What makes a nanobody better against a VRR-NUC domain protein

The target is a VRR-NUC domain-containing protein from Pyramidobacter, possibly just one domain of it: MLEKDLEKYFNAAAERKGYMSLKFVSPAWRGVPDRIVFGAGRCYLVEFKNGLEGRLSKLQEFMFWRFKIRGFPVTVLRTKEEVDLFVDGLSSVRLSASGDRVDP
The binder is a nanobody, and this is the starting sequence: QVQLVESGGGSVQAGGSLRLSCAASGSTASIATVGWFRQAPGKEREGVAALNIPLGNTYYANSVKGRFTVSLDNAKNTVYLQMNSLKPEDTALYYCAAIDTLTKYQLKPSEYDYWGQGTQVTVSA

Structure prediction before any mutation:
Amino acid sequence: MLEKDLEKYFNAAAERKGYMSLKFVSPAWRGVPDRIVFGAGRCYLVEFKNGLEGRLSKLQEFMFWRFKIRGFPVTVLRTKEEVDLFVDGLSSVRLSASGDRVDP
Amino acid sequence: QVQLVESGGGSVQAGGSLRLSCAASGSTASIATVGWFRQAPGKEREGVAALNIPLGNTYYANSVKGRFTVSLDNAKNTVYLQMNSLKPEDTALYYCAAIDTLTKYQLKPSEYDYWGQGTQVTVSA
């Protein structure tokens, strides 16, 4: 599965749960993650890689660390199964809050 | 390459508390799941607690629910296990483990790629 196909799959799944997935673009900063995702009062940063052997570049490692130390760990998704696990774990925007919600 | 180092183990009487720390270093930006495991002499290694970093969800073995709490300090790159109301059966070598993927089997040792050396916890009656 190509990275762009995985990203499209993710966007559709997140949207069905009421989350807004936007392309993350930073003209001044290289190595930002692919998407910034909003819903249920939370913000998630997401990067897609092709298969289990997909690795972060040195630039991405440093940039993602900068987000992580500020409380925004970047989620790296490599497979459809990982996307499903991540999206299934999100609190639904269209449904009542459940006991599975994560505090900020 | 990820390195994990546990600390905070020791001896305590039943009913006491200990806080374990697991410091992570190396290429940690993609770590998605962290867990605590324990192994008593003559027993198989078992999952104790786990945390899904992106979502913040926590998971506990039934034997420790309500007594143990797993948490993460992203700035220090450190995972904690707060152990309260300790019992003699909690005596074991405690391991921190991590993997760079999400899994529904958060308490299964076979799911984890990176392991610490362990820290001993001994609970006397």
């Amino acid at each position: 599965m190509l990275e762009k196909d995985l990203e499209k799959y993710f966007n559709a799944a997140a949207e069905r749960k009421g989350y807004m997935s936007l392309k993350f673009v930073s003209p001044a900063w290289r190595g930002v993650p692919d998407r910034i995702v909003f819903g249920a009062g939370r913000c998630y940063l997401v990067e897609f890689k092709n298969g289990l052997e997909g690795r972060l570049s040195k630039l991405q490692e440093f940039m993602f660390w900068r987000f992580k130390i500020r409380g925004f760990p970047v989620t790296v998704l490599r497979t459809k199964e990982e996307v499903d696990l991540f999206v299934d774990g999100l609190s639904s925007v269209r449904l009542s809050a459940s006991g599975d919600r994560v505090d900020p | 390459q990820v390195q994990l180092v546990e600390s905070g183990g020791g001896s305590v009487q039943a009913g006491g508390s200990l806080r374990l720390s697991c410091a992570a270093s190396g290429s940690t930006a993609s770590i998605a799941t962290v867990g605590w495991f324990r192994q008593a002499p003559g027993k198989e290694r078992e999952g104790v607690a786990a945390l899904n970093i992106p979502l913040g969800n926590t998971y506990y073995a039934n034997s420790v629910k309500g007594r143990f709490t797993v948490s993460l300090d992203n700035a220090k790159n450190t995972v904690y296990l707060q152990m309260n109301s300790l019992k003699p059966e909690d005596t074991a070598l405690y391991y921190c483990a991590a993997i760079d993927t999400l899994t529904k089997y958060q308490l299964k040792p076979s799911e984890y790629d990176y392991w610490g050396q362990g820290t001993q916890v001994t609970v006397s009656a």

VRR-NUC domains belong to a family of nucleases. Residue numbers simply count along each chain, not along an antibody scheme. The structures and the binding effects below are all computed; plausible as they are, they are predictions, not measurements.

The site on the target combines two helices (E61, F64, W65 and K68 on one; E82, L85, F86 and G89 on the other) with strand residues such as Y44, T75 and V76, and loop residues such as L52, L56, P73, R78 and L90. It is a greasy surface with charges around it. In the starting model, the binder's CDR2 lays I53 on P73, P54 on T75 and F86, and L55 on Y44, F86, G89 and L90. In CDR3, D100 pairs with R78, T101 rests on E82, and L102 sits on L85 and F86. CDR1 adds T28 and A29 near K68 and E61, and framework residues N74 and N77 both reach K68.

Hey, T28->I: good idea or bad idea for binding? T28, in CDR1, hydrogen-bonds to target K68 through its backbone. Neither, really: predicted binding holds steady, and the parent sequence stays as it is. I28's backbone now bonds to E61 instead, while N74 and N77 lose their contacts with K68. One plausible reading is that the gain and the losses cancel out.

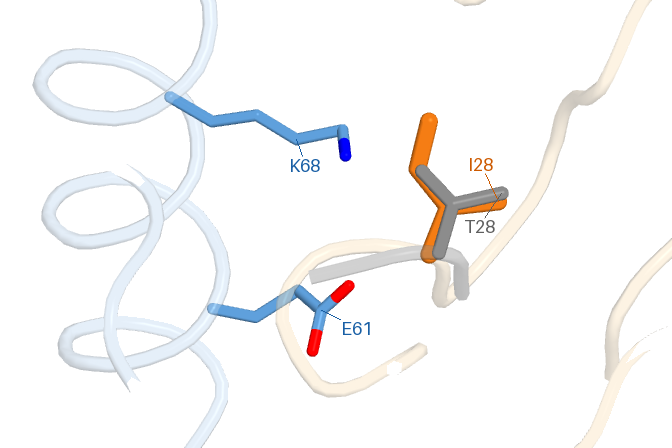
Close-up of T28->I, with target residues E61 and K68; old side chain gray, new one orange, target blue. Here and below, any dashes link polar atoms that lie close in one sampled model; the text goes by what most predictions agree on, which may be fewer bonds.

What is the expected affinity change for the P54->Y variant? P54, in CDR2, rests on T75 and F86 of the target. An increase, by prediction, and a plain one, so Y54 joins the parent sequence. Y54 still covers T75 and F86, adds V74, and its side chain hydrogen-bonds to the backbone of V76. Tyrosine probably suits this spot because it offers both a broad aromatic ring and a polar hydroxyl.

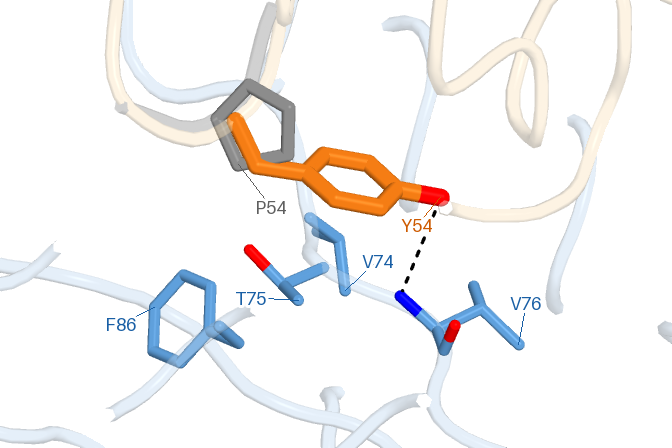
Close-up of P54->Y, with target residues V74, T75, V76 and F86.

For a report that needs a short answer: what is the expected effect of T101->Y on binding? T101, in CDR3, sits against target E82. It is expected to have no real effect, and the parent sequence is unchanged. Y101 only grazes R78 and E82, though S30 picks up a contact with L56. The larger side chain seems to find little to hold here.

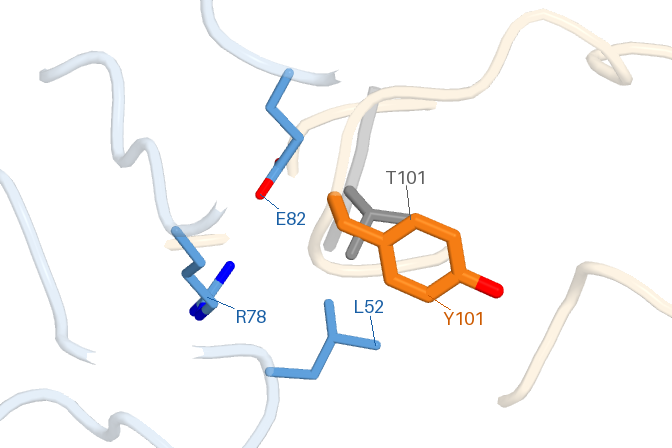
Close-up of T101->Y, with target residues L52, R78 and E82.

Y54->K + L55->R + D100->N + L102->I: good idea or bad idea? In the parent sequence, Y54 covers V74, T75 and F86, and L55 covers Y44, F86, G89 and L90. D100 bonds to R78 through its backbone; L102 does the same to E82 and also sits on L85 and F86. Bad idea: predicted binding drops sharply, and the candidate is dropped. The model can't place the new side chains with any confidence. Two positive charges replacing an aromatic and a greasy residue are a likely problem, but four mutations came together, so none can be singled out.

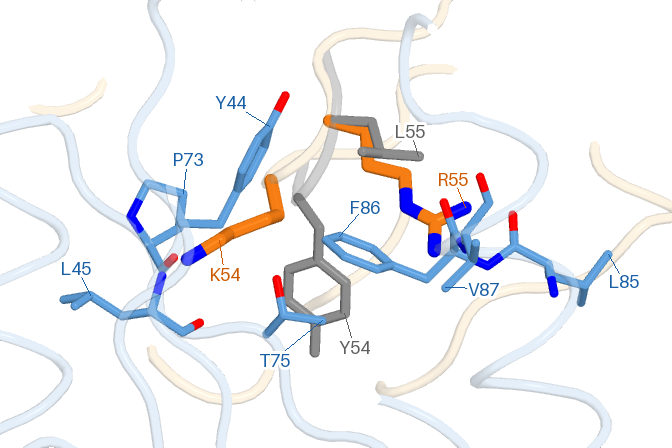
Close-up of Y54->K and L55->R, laid onto the earlier design's pose, with target residues including Y44, T75, L85 and F86.

What affinity change is expected for Y54->R + D100->R? Y54 brings its ring and its bond to V76; D100 holds R78 through its backbone. A large decrease, by prediction, so the parent sequence stands. No trustworthy placement emerges for either arginine. R100 would put a positive charge near the target's own R78, which may contribute, though the pair can't be separated.

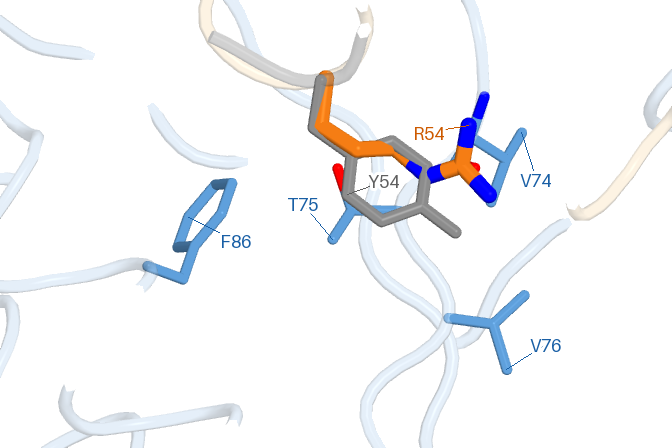
Close-up of Y54->R, with target residues V74, T75, V76 and F86.

In short, what should S27->D + I53->S + L55->R + L102->Y do to binding? S27 grazes E61, I53 rests on P73, L55 fills the greasy patch around F86, and L102 covers L85 and F86. It is expected to diminish binding severely, and nothing is carried forward. The modelled interface is no longer reliable. The set swaps greasy contacts for polar or charged ones, a probable cost, but the blame can't be divided.

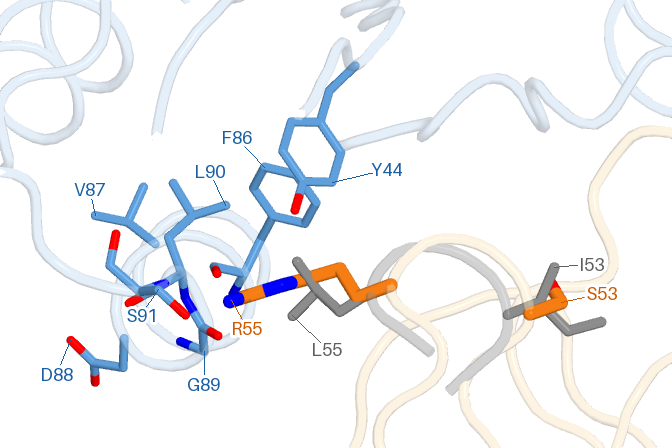
Close-up of L55->R and I53->S, laid onto the earlier design's pose, with target residues including Y44, F86, G89 and L90.

L55->W + T103->V: good idea or bad idea for binding? L55 sits on Y44, F86, G89 and L90, while T103, in CDR3, only brushes L85. Bad idea, with a large predicted drop; the parent sequence remains. Neither new residue gets a dependable position. Tryptophan is greasy too, so if position 55 is responsible, size is the likelier trouble, but T103->V may share the blame.

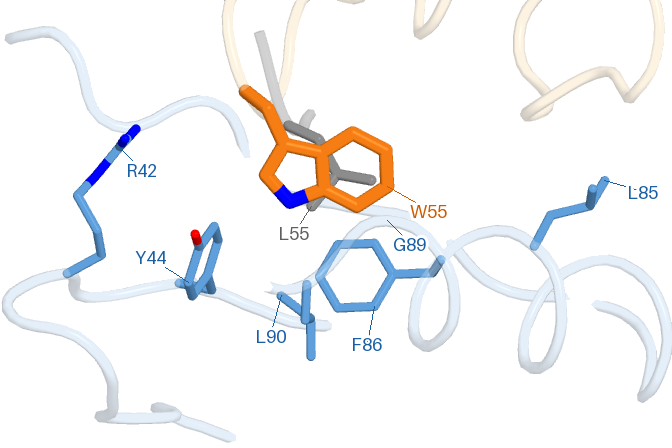
Close-up of L55->W, with target residues R42, Y44, L85, F86, G89 and L90.

What is the expected affinity change for L102->V + T103->V? L102 bonds to E82 through its backbone and covers L85 and F86; T103 brushes L85. A large decrease is predicted, and the candidate goes no further. The model is unsure where both valines sit. Valine is shorter than leucine and may fill the space by L85 and F86 less well, but T103->V is again present.

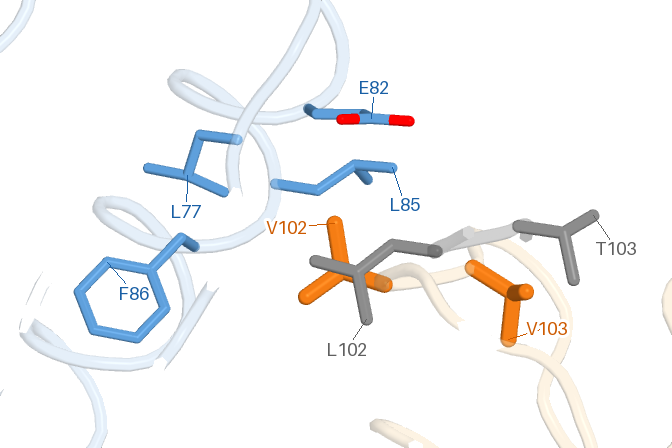
Close-up of L102->V and T103->V, with target residues L77, E82, L85 and F86.

A short answer, please, on L55->N + T103->P: what is the expected effect? L55 makes its usual greasy contacts, and T103 its slight one with L85. It is expected to diminish binding heavily, leaving the parent sequence in place. Again the computed complex gives no placement to rely on. Asparagine is polar where the target offers F86 and L90, a likely mismatch, though proline at 103 could matter as well.

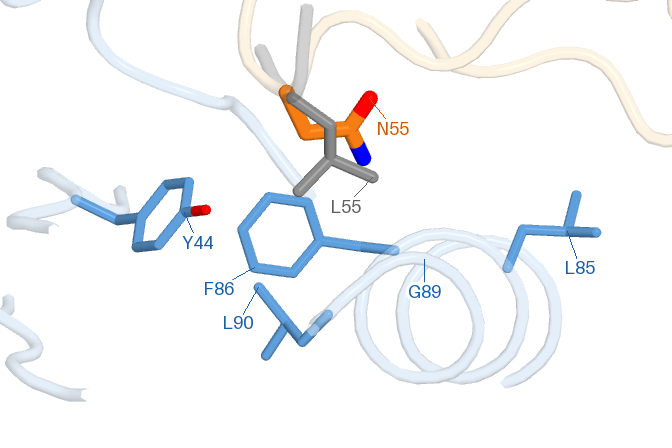
Close-up of L55->N, with target residues Y44, L85, F86, G89 and L90.

And I53->L + L55->G: good or bad? I53 rests on P73, and L55 on Y44, F86, G89 and L90. Bad: predicted binding falls far, and both mutations are dropped. Neither residue is placed with confidence. Glycine has no side chain to offer the greasy patch, which is the simplest explanation, although I53->L has not been tested apart from it.

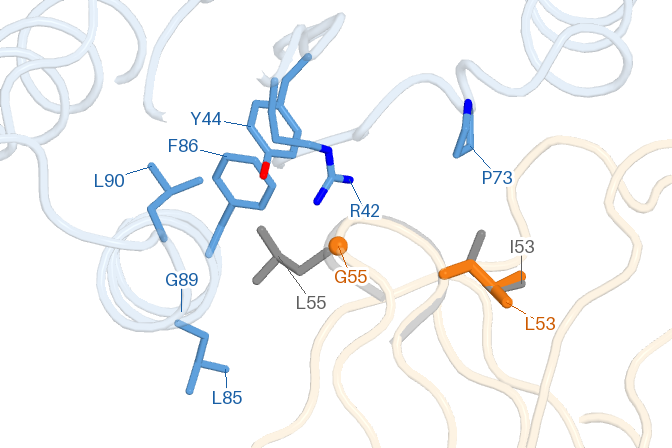
Close-up of L55->G and I53->L, laid onto the earlier design's pose, with target residues including Y44, P73, F86 and L90.

What affinity change is expected for T28->I + N57->R? T28's backbone bonds to K68; N57, in CDR2, just grazes G89. A plain increase, by prediction, and both mutations join the parent sequence. I28's backbone bonds to E61 and its side chain meets W65. R57 touches G89, and its side chain bonds to that residue's backbone. T28->I alone changed little earlier, so N57->R is the likelier source of the gain, perhaps because its long polar side chain can reach further.

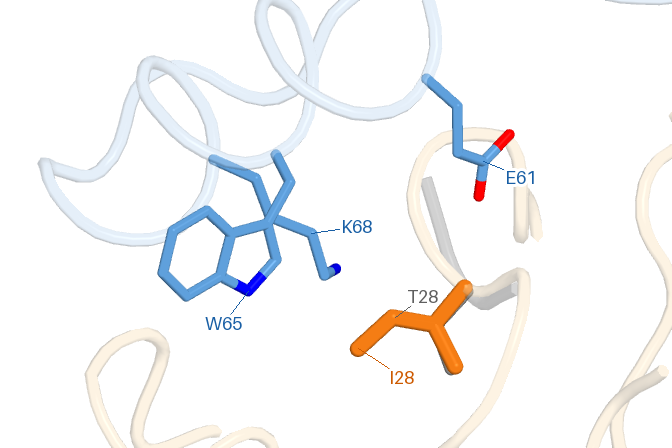
Close-up of T28->I, with target residues E61, W65 and K68.

What, briefly, is the expected effect of S27->W + S30->Q? Both are in CDR1: S27 grazes E61, and S30 sits on V76. It is expected to diminish binding, plainly though not drastically, so neither is kept. Yet W27 touches K58 and E61, Q30 touches L56 and V76 and bonds to L56's backbone, and D100 regains its salt bridge with R78. Only N74's contact with G71 is lost. The contacts don't explain this result.

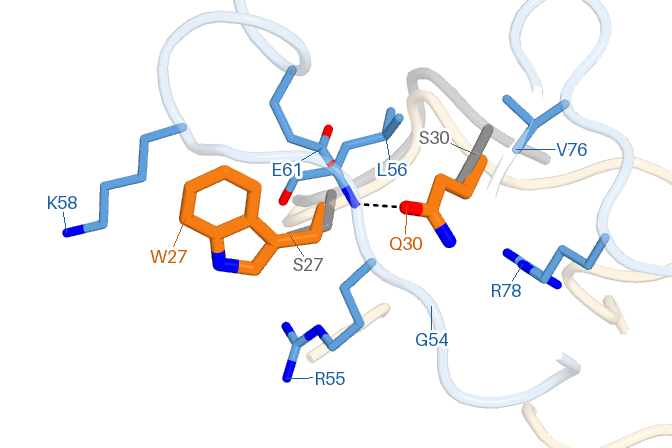
Close-up of S30->Q and S27->W, with target residues including L56, K58, E61, V76 and R78.

Is A29->V + Y54->N + D100->I + K104->R a good idea or a bad one? A29 bonds to E61 through its backbone and touches E61, F64 and W65. Y54 and D100 make their familiar contacts, and K104 brushes L85. Bad idea: predicted binding drops, and the parent sequence stays. V29 keeps F64 and W65, I100 keeps the backbone bond to R78, and R104 settles on L85. N54, however, reaches only T75, and I28 loses its bond to E61. The smaller, ringless side chain at 54 is a plausible cause, not a proven one.

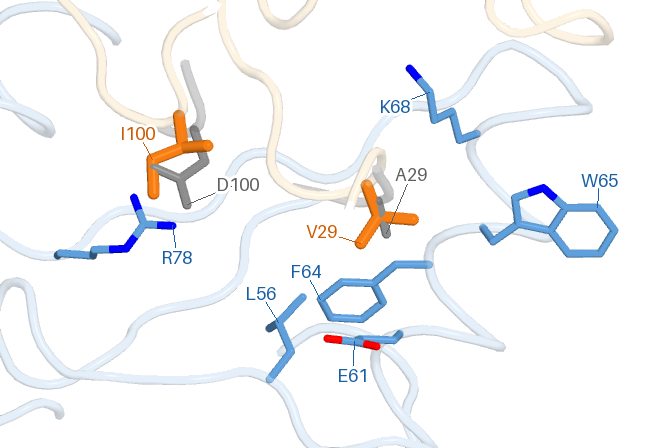
Close-up of A29->V and D100->I, with target residues L56, E61, F64, W65, K68 and R78.

What is the expected affinity change for S27->H + Y54->R + R57->H + D100->Q? S27 grazes E61, Y54 covers V74, T75 and F86, R57 holds G89, and D100 bonds to R78. A large decrease is predicted, and nothing is adopted. The model has no firm view of any of the four new residues. Losing the tyrosine ring may well hurt, but it is only one change among several.

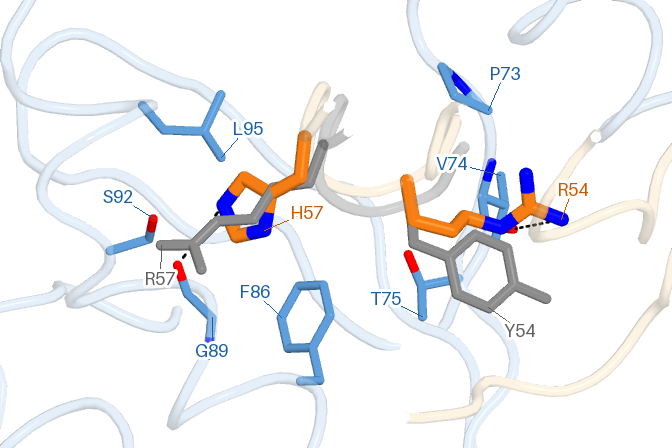
Close-up of Y54->R and R57->H, with target residues including V74, T75, F86 and G89.

For the short version: what is A29->R + T103->W expected to do? A29 is a small residue against E61, F64 and W65, and T103 brushes L85. It is expected to diminish binding greatly, so the parent sequence holds. Neither bulky replacement is positioned reliably. Both swap a small side chain for a much larger one, so crowding is a fair guess, with no way to say which matters more.

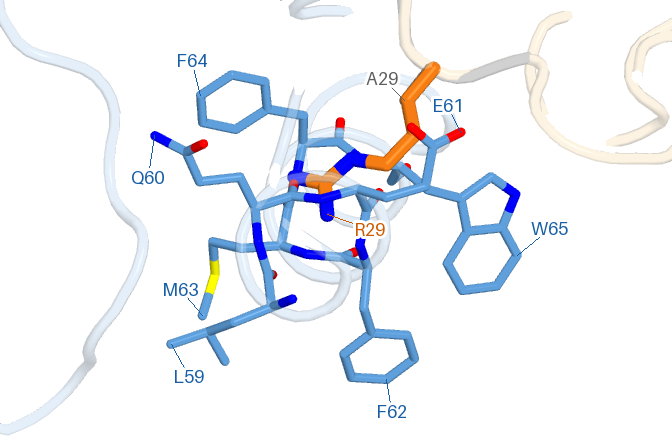
Close-up of A29->R, laid onto the earlier design's pose, with target residues including E61, F64 and W65.

T101->Y + Q106->L: good idea or bad idea for binding? T101 rests on E82, and Q106 has no lasting contact with the target. Neither, really: predicted binding holds steady, and the parent sequence is unchanged. Y101 again merely skims R78 and E82, and L106 remains without a partner. With so little altered at the interface, a flat result is unsurprising.

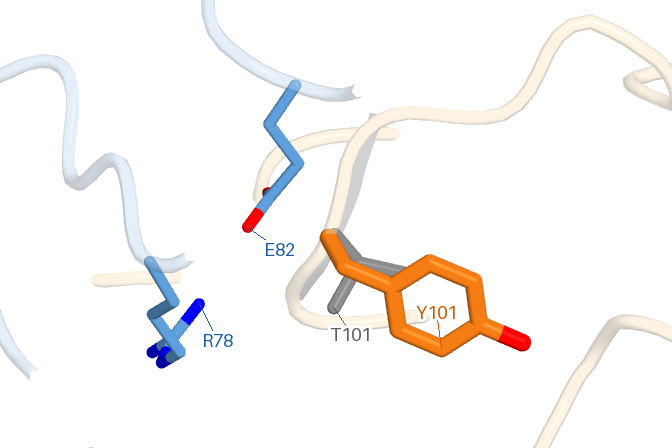
Close-up of T101->Y, with target residues R78 and E82.

What change in affinity is expected for A29->V + I99->R + T101->Y + K104->R? A29 sits by E61, F64 and W65, T101 rests on E82, K104 brushes L85, and I99 has no steady contact. A plain increase, by prediction, and all four mutations enter the parent sequence. V29 keeps its three neighbours, Y101 now rests on L52, Y54 adds V76, and N74 bonds to K68. R99 still touches nothing, R104 only skims L85, and I28 loses its bond to E61. The extra greasy contact at L52 may help, but the four can't be told apart.

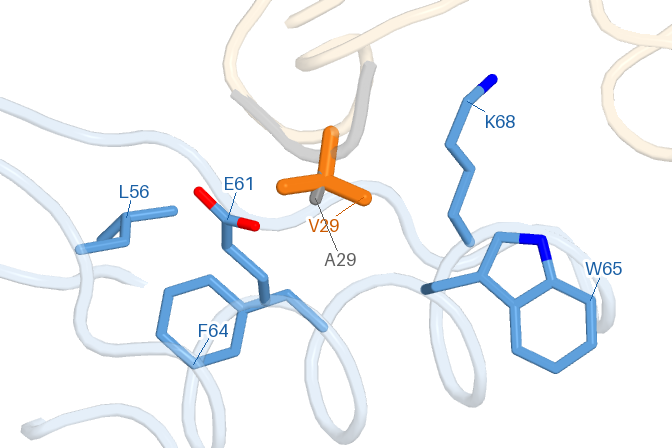
Close-up of A29->V, with target residues L56, E61, F64, W65 and K68.

And the short answer for V29->M + Y54->Q + L55->A + Y101->G? V29 covers E61, F64 and W65; Y54 covers V74, T75, V76 and F86; L55 covers F86, G89 and L90; Y101 rests on L52. It is expected to diminish binding severely, and the parent sequence stands. M29 and Q54 still make several contacts, but A55 only skims Y44 and G89, and G101 does little more at E82. R57 and D100 also lose their hydrogen bonds. Three of the four replacements give up greasy or aromatic bulk, a likely cost, shared in unknown proportions.

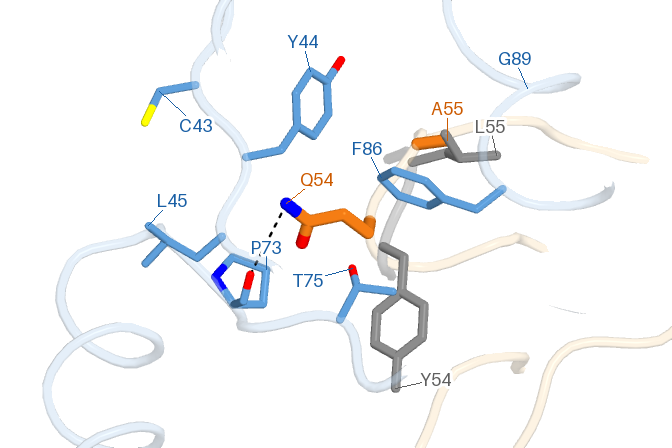
Close-up of Y54->Q and L55->A, with target residues including Y44, P73, T75, F86 and G89.

That was the last candidate, so the overall best is the parent sequence carrying P54->Y, T28->I, N57->R, A29->V, I99->R, T101->Y and K104->R. Its predicted binding is far better than the starting design's, and its modelled interface is confident: QVQLVESGGGSVQAGGSLRLSCAASGSIVSIATVGWFRQAPGKEREGVAALNIYLGRTYYANSVKGRFTVSLDNAKNTVYLQMNSLKPEDTALYYCAARDYLTRYQLKPSEYDYWGQGTQVTVSA

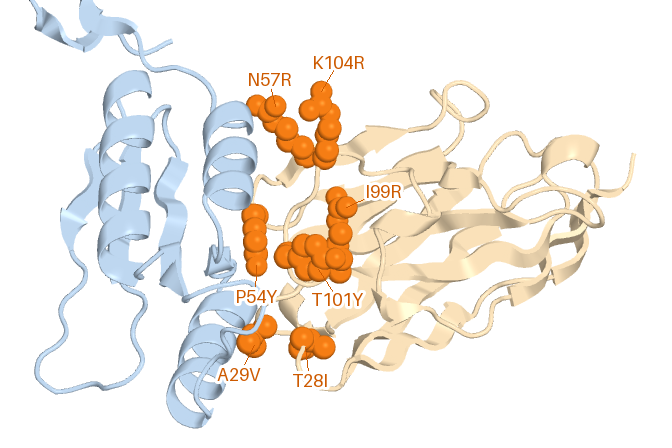
The whole final complex, target pale blue and binder pale orange, with the side chains that differ from the start as orange spheres.

So what does this target want from a binder? The predictions favor a CDR2 that covers the greasy patch around F86. Position 54 gives the clearest lesson, since P54->Y improved the prediction on its own: an aromatic side chain that can also hydrogen-bond. Lysine, arginine, asparagine and glutamine there all appeared in losing sets. Position 55 favors leucine; every set that replaced it, with something larger, smaller, polar or charged, fell far, though it was never changed alone. At 57, a long polar side chain that reaches the backbone of G89 looks useful.

In CDR3, L102 is best left on L85 and F86, and D100 beside R78, with the caution that both were only changed in company. T103 is worth leaving alone too, for the same uncertain reason. Position 101 is tolerant: tyrosine there was neutral by itself and part of a winning set later. In CDR1, position 29 accepts a small greasy residue beside F64 and W65, while the set that placed arginine there failed.

What to avoid, on these predictions, is putting charge into the greasy centre, trimming the side chains that fill it, or counting contacts as proof: the S27->W + S30->Q candidate gained several and still came out worse.